# Side-chain swaps in a minibinder against ribose-phosphate pyrophosphokinase 1

The surface covered by the binder brought together helices, strands and loops from near both ends of the target chain, with a mix of nonpolar, polar and charged side chains. The target was ribose-phosphate pyrophosphokinase 1 (prs1) from Archaeoglobus fulgidus, and the binder was a helical minibinder of 110 residues.

Target sequence: MVILVGGTNGLMALKVAKISGLPLCYSHVDRYPDGEKYFRFASNIDGEDVVIFNSMHPNPDEIIFETLLIAETAYSNGARSVTCVFPYFAYARSLDTVKGEALPIKTVVKVLKAAGVKKIITVDFHLQENVFGVEHVDLTGMEKLAEYCLEEFSDSFTVLAPDEKAAFWAEKFAAKANCDVVALRKIRIDAENVIIDDLRTGVEGDVVIVDDIVSTGGTVCQAARIAKRAGARRVFVACTHAILARDAMMRILESGIEDIVSTDTILSPVSHVSVADVIASALS

Starting binder: SPEDKIEELAQLIEKLVDRIEKLASKGDPRELLEEIYELAEAIWRLFEEALKLGNPDIAEEVIQLAEAILDLLEEIYNLARQGSPEKLRDKIKRLAELIQTLKDKLEQLS

Backbone model:
Amino acid sequence: MVILVGGTNGLMALKVAKISGLPLCYSHVDRYPDGEKYFRFASNIDGEDVVIFNSMHPNPDEIIFETLLIAETAYSNGARSVTCVFPYFAYARSLDTVKGEALPIKTVVKVLKAAGVKKIITVDFHLQENVFGVEHVDLTGMEKLAEYCLEEFSDSFTVLAPDEKAAFWAEKFAAKANCDVVALRKIRIDAENVIIDDLRTGVEGDVVIVDDIVSTGGTVCQAARIAKRAGARRVFVACTHAILARDAMMRILESGIEDIVSTDTILSPVSHVSVADVIASALS
Amino acid sequence: SPEDKIEELAQLIEKLVDRIEKLASKGDPRELLEEIYELAEAIWRLFEEALKLGNPDIAEEVIQLAEAILDLLEEIYNLARQGSPEKLRDKIKRLAELIQTLKDKLEQLS
């Protein structure tokens, strides 16, 4: 079994290789003058089980195509199997569509299968179910995030899920932190605006808002304002995947959120919690 | 090409370190935090581009150095938020030294 470091989050792939003791597989990646991608294995992978490591951020379409190109090239060069580790898996927003709307996760799954991918490993996959039609192992960063928050943020806090779907991850986090969970409910005002319903009971002490993904920060900022109005002392954020789109980080800091932490599934200034050991254990 | 992007990122990183050193002296915490985020992203991109070289000689020392730089960025971020300007300046000087060491290692491997 050899690890191929993909186009993104290569530092996590190197950590996983070090922890697992699995060898690296080397490659040359470039572009032709017209922008077409070039790929070539620099290692002999004949008879090997190849593990492709790629996080689907910031350029998910490019990363998906690169993964397909690598998988096909691996089999053409005698690979026995291809496993993909996608620490962050994009296009997993919903399984529900309106008429005429694309369902991109269905397309991505079809092309991964067609390229011969036999196993997919993810961390805190947003859809919370196997949609792949191949072996899927979904890992969690929530216990690691809980340990970090207990050590670095507060030794006693309430966990706040910003919506009912986030309760799934918030409960995993809270089980490790041995604390209570409160889930907020979203109320849709119009097509462009959603608000979070106010807490009916007071909250005392520190609060950690927990979700799998923080993108623009709007949801966690709104949840933080509600927690503060309910009596929270300090409000923190913990998430698996910190996309932090646009000015999210400044918006979060200006909203009165004390600090934010994420795992290293997406590398960022706040990705202080590594899940490399969790992934390494899944490869053994 | 990954080599061209590495050179561009190295130049950006040097400029960002210089700006952060100046901002640490002036004590403007919001502008300082913005520059630290930009620096962290540039360093992440530098490591990603270096891995695309497909260099079979990526050594334990380069991996450990990358980890040390990222750990130091976390310390710098925390010190910047706490407003500890003397400790911050010492950590920024250490960061500049590690970045120079990384550049030297990457040149040996290219």

All structures and outcomes came from computational prediction, and none was measured in an assay. Each mutant was made from the running best and compared with it. Residues belong to the binder unless identified as the target's.

## 1. Leu70→Phe

Leu70, in helix 3, had no assignable contacts because the starting binder could not be placed reliably on the target. What Leu70→Phe did to predicted binding was strengthen it greatly, and the mutant became the running best. Phe70 rested against target Leu11 and Leu267, suggesting that a ring on this nonpolar patch helped settle the binder in place.

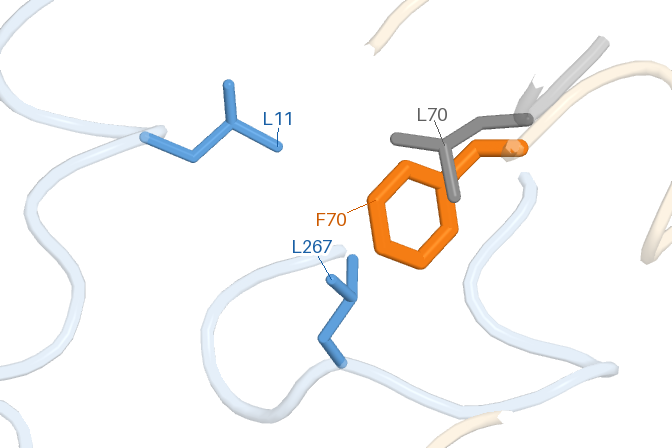
Leu70→Phe beside target Leu11 and Leu267, with the old side chain gray, the new one orange and target residues blue. Each close-up shows one of several predicted models, with close polar atoms joined by dashes; the text follows the consensus of the predictions, so the two can differ.

## 2. Glu34→Lys + Glu41→Trp + Phe70→Leu

In helix 2, Glu34 lay near the similarly charged target Asp247 and Glu41 had no consistent partner, while Phe70 touched target Leu11 and Leu267. Modelled binding with these swaps held, and the running best was unchanged. Lys34 grazed target Met250, Trp41 met target His57 and Ile266, and Leu70 retained only target Leu267. Gains and losses may have cancelled.

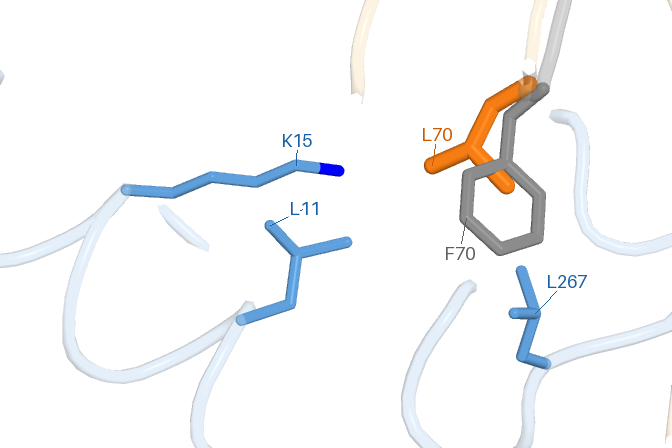
Phe70→Leu with target Leu11, Lys15 and Leu267.

## 3. Glu34→Lys + Phe70→Leu + Ala80→Leu

Ala80, in helix 3, made no lasting target contact and was swapped along with the same Glu34 and Phe70. The predicted effect on binding was negative, and the mutant was dropped. Leu80 found no partner either, Lys34 only brushed target Asp247, and Leu70 only brushed target Leu11. Tyr77 also left target Pro269. Thinner packing was a plausible cause, although no single swap could be blamed.

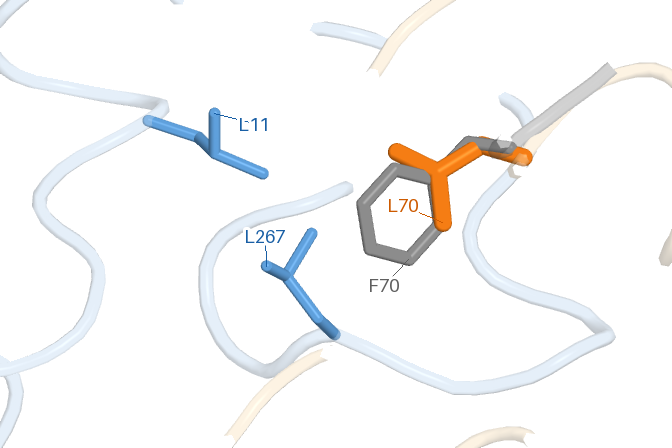
Phe70→Leu with target Leu11 and Leu267.

## 4. Glu34→Lys + Glu60→Tyr + Phe70→Leu

Here Glu34 and Phe70 changed together with Glu60, a helix 3 residue without a regular target partner. Set against the running best, the mutant was about equal in computed binding and was not kept. Lys34 lay against target Arg246 and Met250, with a backbone hydrogen bond to the arginine, and Tyr60 remained unengaged. The new helix 2 contacts perhaps compensated for Leu70, which merely skimmed target Leu11 and Lys15.

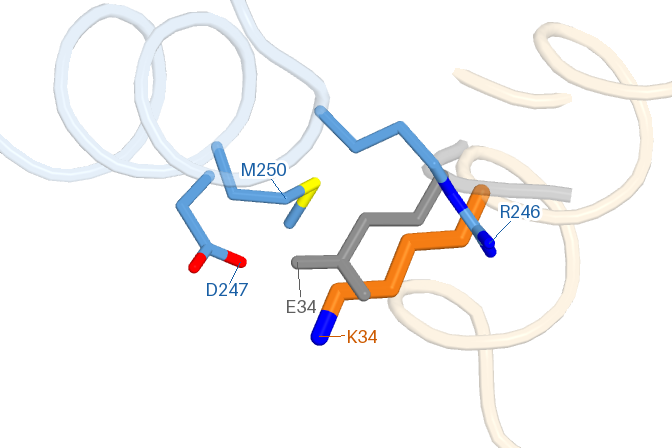
Glu34→Lys with target Arg246, Asp247 and Met250.

## 5. Glu34→Lys + Phe70→Met

Glu34 still sat near target Asp247, and Phe70 on target Leu11 and Leu267. The mutant was predicted to bind slightly more tightly than the running best, and both swaps were carried forward. Lys34 lightly touched target Met250, Met70 had no stable contact, and Leu53 gained a backbone hydrogen bond to target His28. Relief of repulsion between the acids may have outweighed the lost ring, but the swaps were not separated here.

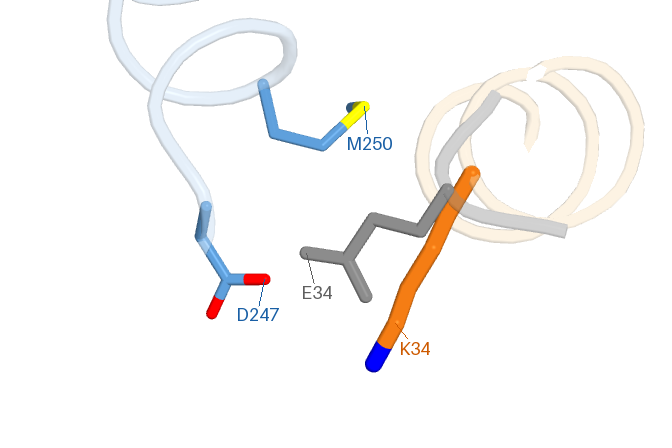
Glu34→Lys with target Asp247 and Met250.

## 6. Met70→Leu + Leu73→Met

Neither Met70 nor its helix 3 neighbor Leu73 consistently reached the target. The swaps left predicted binding as it was and were not retained. Leu70 grazed target Leu11 and Lys15, while Met73 made no firm contact. Exchanging similar nonpolar side chains with so little hold on the target probably changed little.

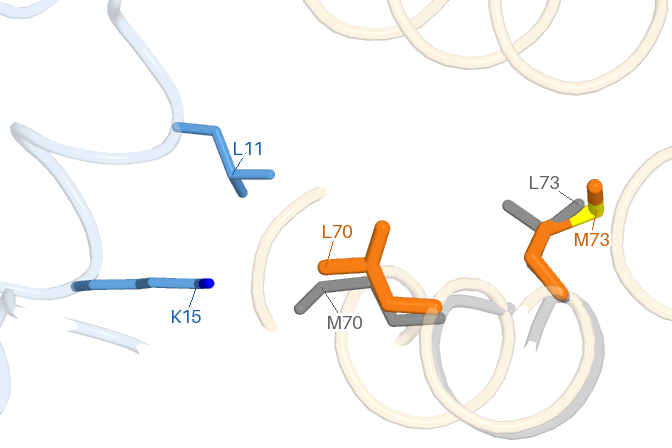
Met70→Leu + Leu73→Met with target Leu11 and Lys15.

## 7. Met70→Trp

Met70, still without a settled partner, was replaced alone. Modelled binding with Met70→Trp worsened slightly, so methionine stayed. Trp70 packed against target Leu267 and Ser268, and other contacts formed, but Phe47 left target Leu11 and Glu48 lost its hydrogen bond to the backbone of target Asn9. Accommodating the bulky indole may have disturbed that part of helix 2.

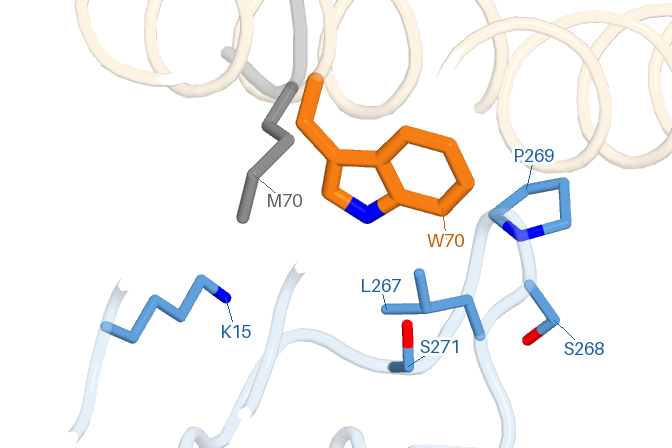
Met70→Trp with target Lys15, Leu267, Ser268, Pro269 and Ser271.

## 8. Met70→Phe

The unengaged Met70 was returned to phenylalanine, now with Lys34 present. The computed effect on binding was neutral, and the running best stood. Phe70 reached target Leu267 and Leu33 met target Leu253, but the hydrogen bonds from Glu48 to target Asn9 and from Leu53 to target His28 disappeared. With methionine and phenylalanine comparable, Lys34 seemed the likelier source of the small gain in mutant 5.

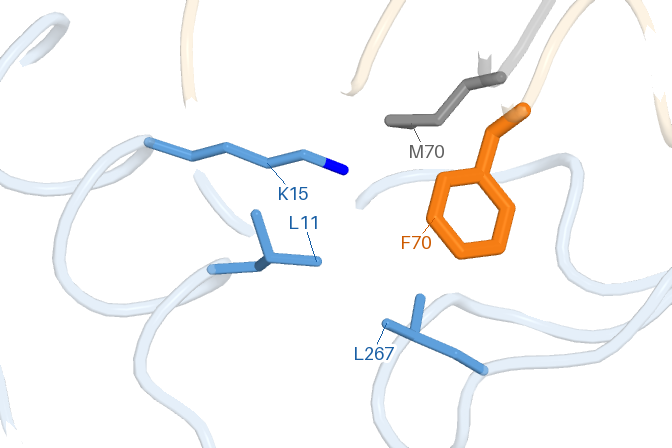
Met70→Phe with target Leu11, Lys15 and Leu267.

## 9. Glu41→Met

Glu41, in helix 2, had no persistent contact with the target. Compared with the running best, Glu41→Met was slightly superior in predicted binding and was carried forward. Met41 made glancing contact with target Leu267, Ser268 and Pro269. Elsewhere, Arg30 gained a salt bridge to target Asp247, and Tyr77 moved from target Met249 to target Leu253. A flexible, uncharged side chain may have suited this largely nonpolar loop, although the benefit could have been indirect.

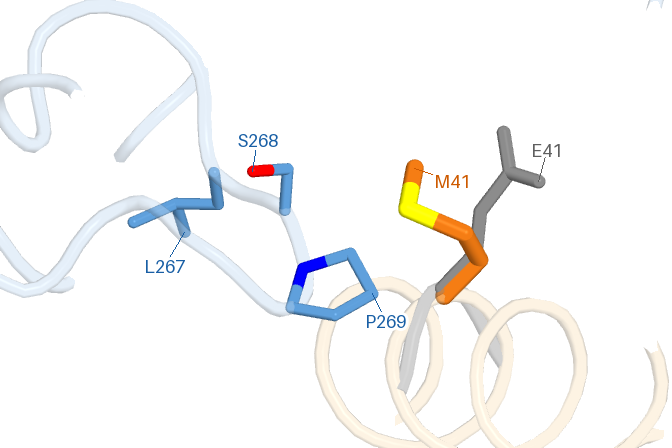
Glu41→Met with target Leu267, Ser268 and Pro269.

## 10. Ala40→Ser + Met41→Glu + Met70→Leu

In the new running best, Ala40 of helix 2 sat on target Pro269, Met41 brushed the same loop, and Met70 now leaned on target Lys15. The mutant was expected to bind more loosely and was discarded. Ser40 stayed on the proline, Glu41 formed a salt bridge with target Arg246, and Leu70 skimmed target Leu11 and Lys15. Arg30 lost its bridge to target Asp247, and Glu74 its hydrogen bond to target Tyr148. A hydroxyl against the nonpolar proline ring may have been costly, but Ser40 was not tested alone.

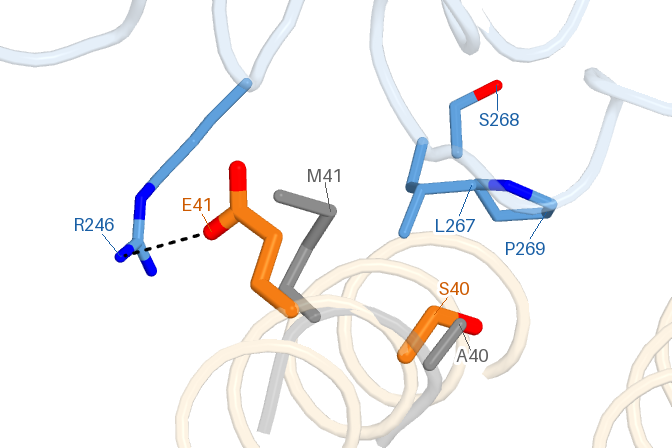
Ala40→Ser + Met41→Glu with target Arg246, Leu267, Ser268 and Pro269.

## 11. Met41→Glu + Glu48→Met + Met70→Leu

Glu48, in helix 2, hydrogen-bonded to the backbone of target Asn9 and was replaced along with Met41 and Met70. The swaps weakened predicted binding greatly, and none was kept. No reliable placement emerged, so new contacts could not be read. A methionine side chain cannot reproduce a carboxylate's hydrogen bonding, which made position 48 the main suspect, though the accompanying swaps may have contributed.

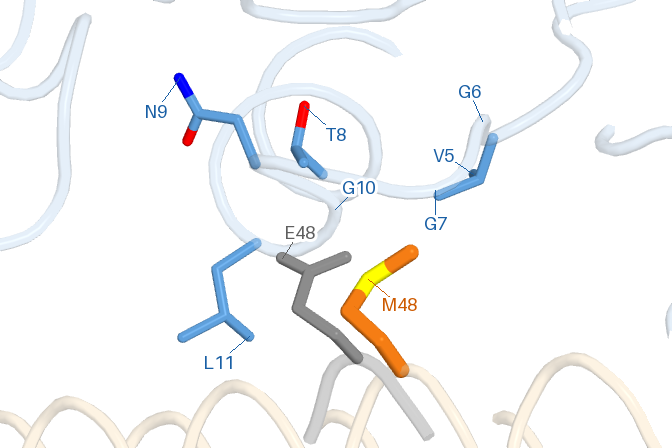
Glu48→Met with the target stretch from Val5 to Leu11.

## 12. Met41→Glu + Ile63→Phe + Met70→Leu

The same methionines changed together with Ile63, which rested on target Leu14 from helix 3. Computed binding with this combination held steady, leaving the running best in place. Phe63 spread across target Leu14, Lys15 and Lys18, and Glu60 gained a salt bridge to the last of these. Glu41 had no regular partner, and Leu70 scarcely reached target Leu11. The target helix appeared to have room for a ring, whose packing may have offset losses elsewhere.

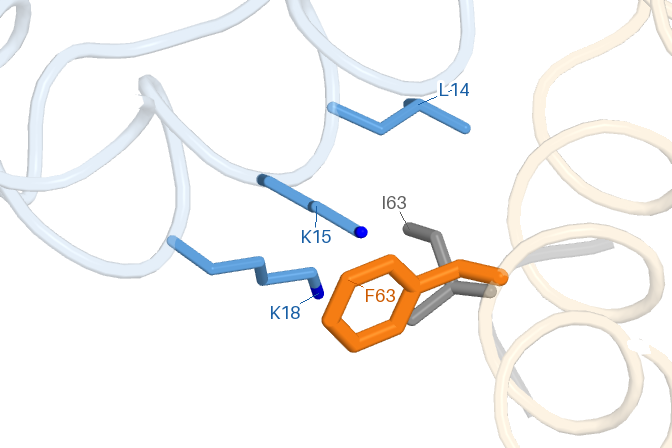
Ile63→Phe with target Leu14, Lys15 and Lys18.

## 13. Met70→Leu

Met70, lying against target Lys15, was changed on its own. Predicted binding was on par with the running best, and methionine was retained. Leu70 packed against target Leu11 and Trp44 gained target Asn9, while Arg30 lost contacts with target Asp247 and Glu254. Leucine at position 70 was therefore unlikely, by itself, to explain mutants 10 and 11.

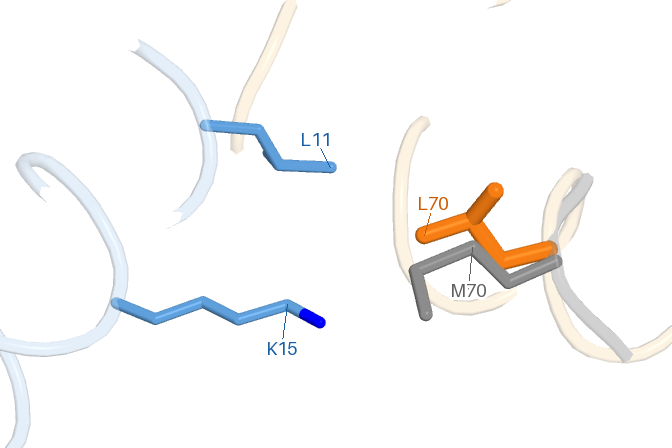
Met70→Leu with target Leu11 and Lys15.

## 14. Met41→Glu + Glu48→Asp + Met70→Leu

Glu48, the partner of the target Asn9 backbone, was shortened while Met41 and Met70 were again replaced. Beside the running best, the mutant was indistinguishable in modelled binding and was not adopted. Asp48 nestled against target Gly7 and Thr8 and hydrogen-bonded to the backbone of target Asn9 and Gly10. Leu70 met target Leu267, and Glu41 stayed unengaged. This mutant differed from mutant 11 only at position 48, so in this background an acid there fared far better than methionine, probably because it could accept hydrogen bonds from the loop.

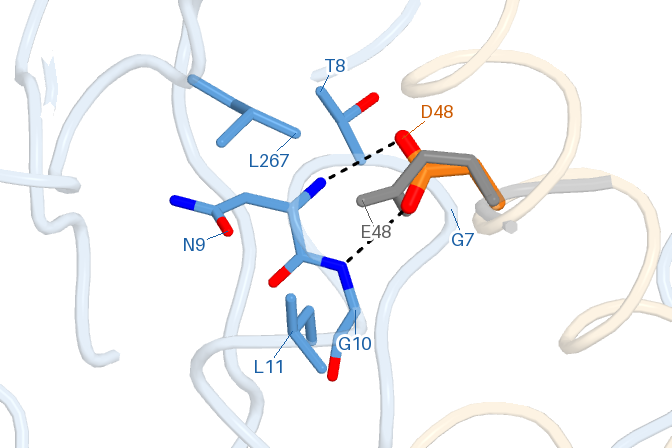
Glu48→Asp with target Gly7, Thr8, Asn9, Gly10, Leu11 and Leu267.

## The final design

The overall best was mutant 9, which differed from the start by Glu34→Lys + Glu41→Met + Leu70→Met. Its interface was modelled with confidence, and its predicted binding was far better than that of the starting binder.

Final binder: SPEDKIEELAQLIEKLVDRIEKLASKGDPRELLKEIYELAMAIWRLFEEALKLGNPDIAEEVIQLAEAIMDLLEEIYNLARQGSPEKLRDKIKRLAELIQTLKDKLEQLS

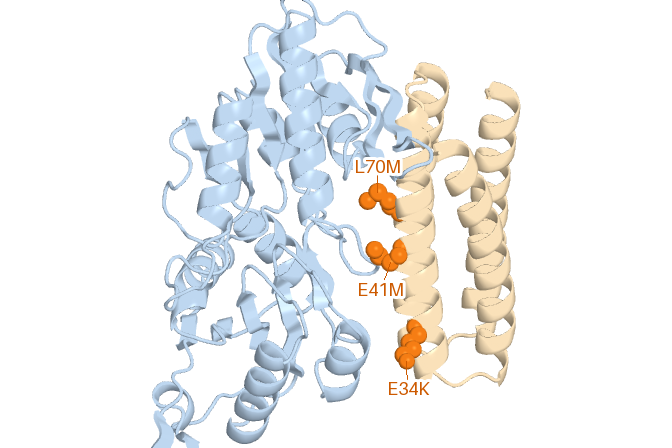
The final complex, with the target pale blue, the binder pale orange and side chains that differ from the start as orange spheres.

## What the predictions favored

Helices 2 and 3 carried most of the interface. The predictions favored nonpolar side chains over target Leu11, Leu14 and Leu267, supplied by Trp44, Leu51, Val62, Ile63 and Ala66, and over target Met249, Met250, Leu253 and Pro269, supplied by Leu33, Tyr37, Ala40 and Tyr77. Arg30 paired with target Asp247 and Glu254, and Arg81 with target Asp259, while the backbones of Lys52 and Gly54 bonded to target Val29 and Ser27. Most of these positions were never varied, so their roles rested on the model alone.

Among those varied, the clearest preference was for an acid, glutamate or aspartate, at position 48. Lysine at 34 and methionine at 41 accompanied slight predicted gains. At position 70, phenylalanine greatly helped the starting sequence, but methionine did about as well as phenylalanine or leucine in later backgrounds. The predictions argued against methionine at 48, mildly against tryptophan at 70 and, less certainly, against serine at 40 or an acid at 34 beside target Asp247.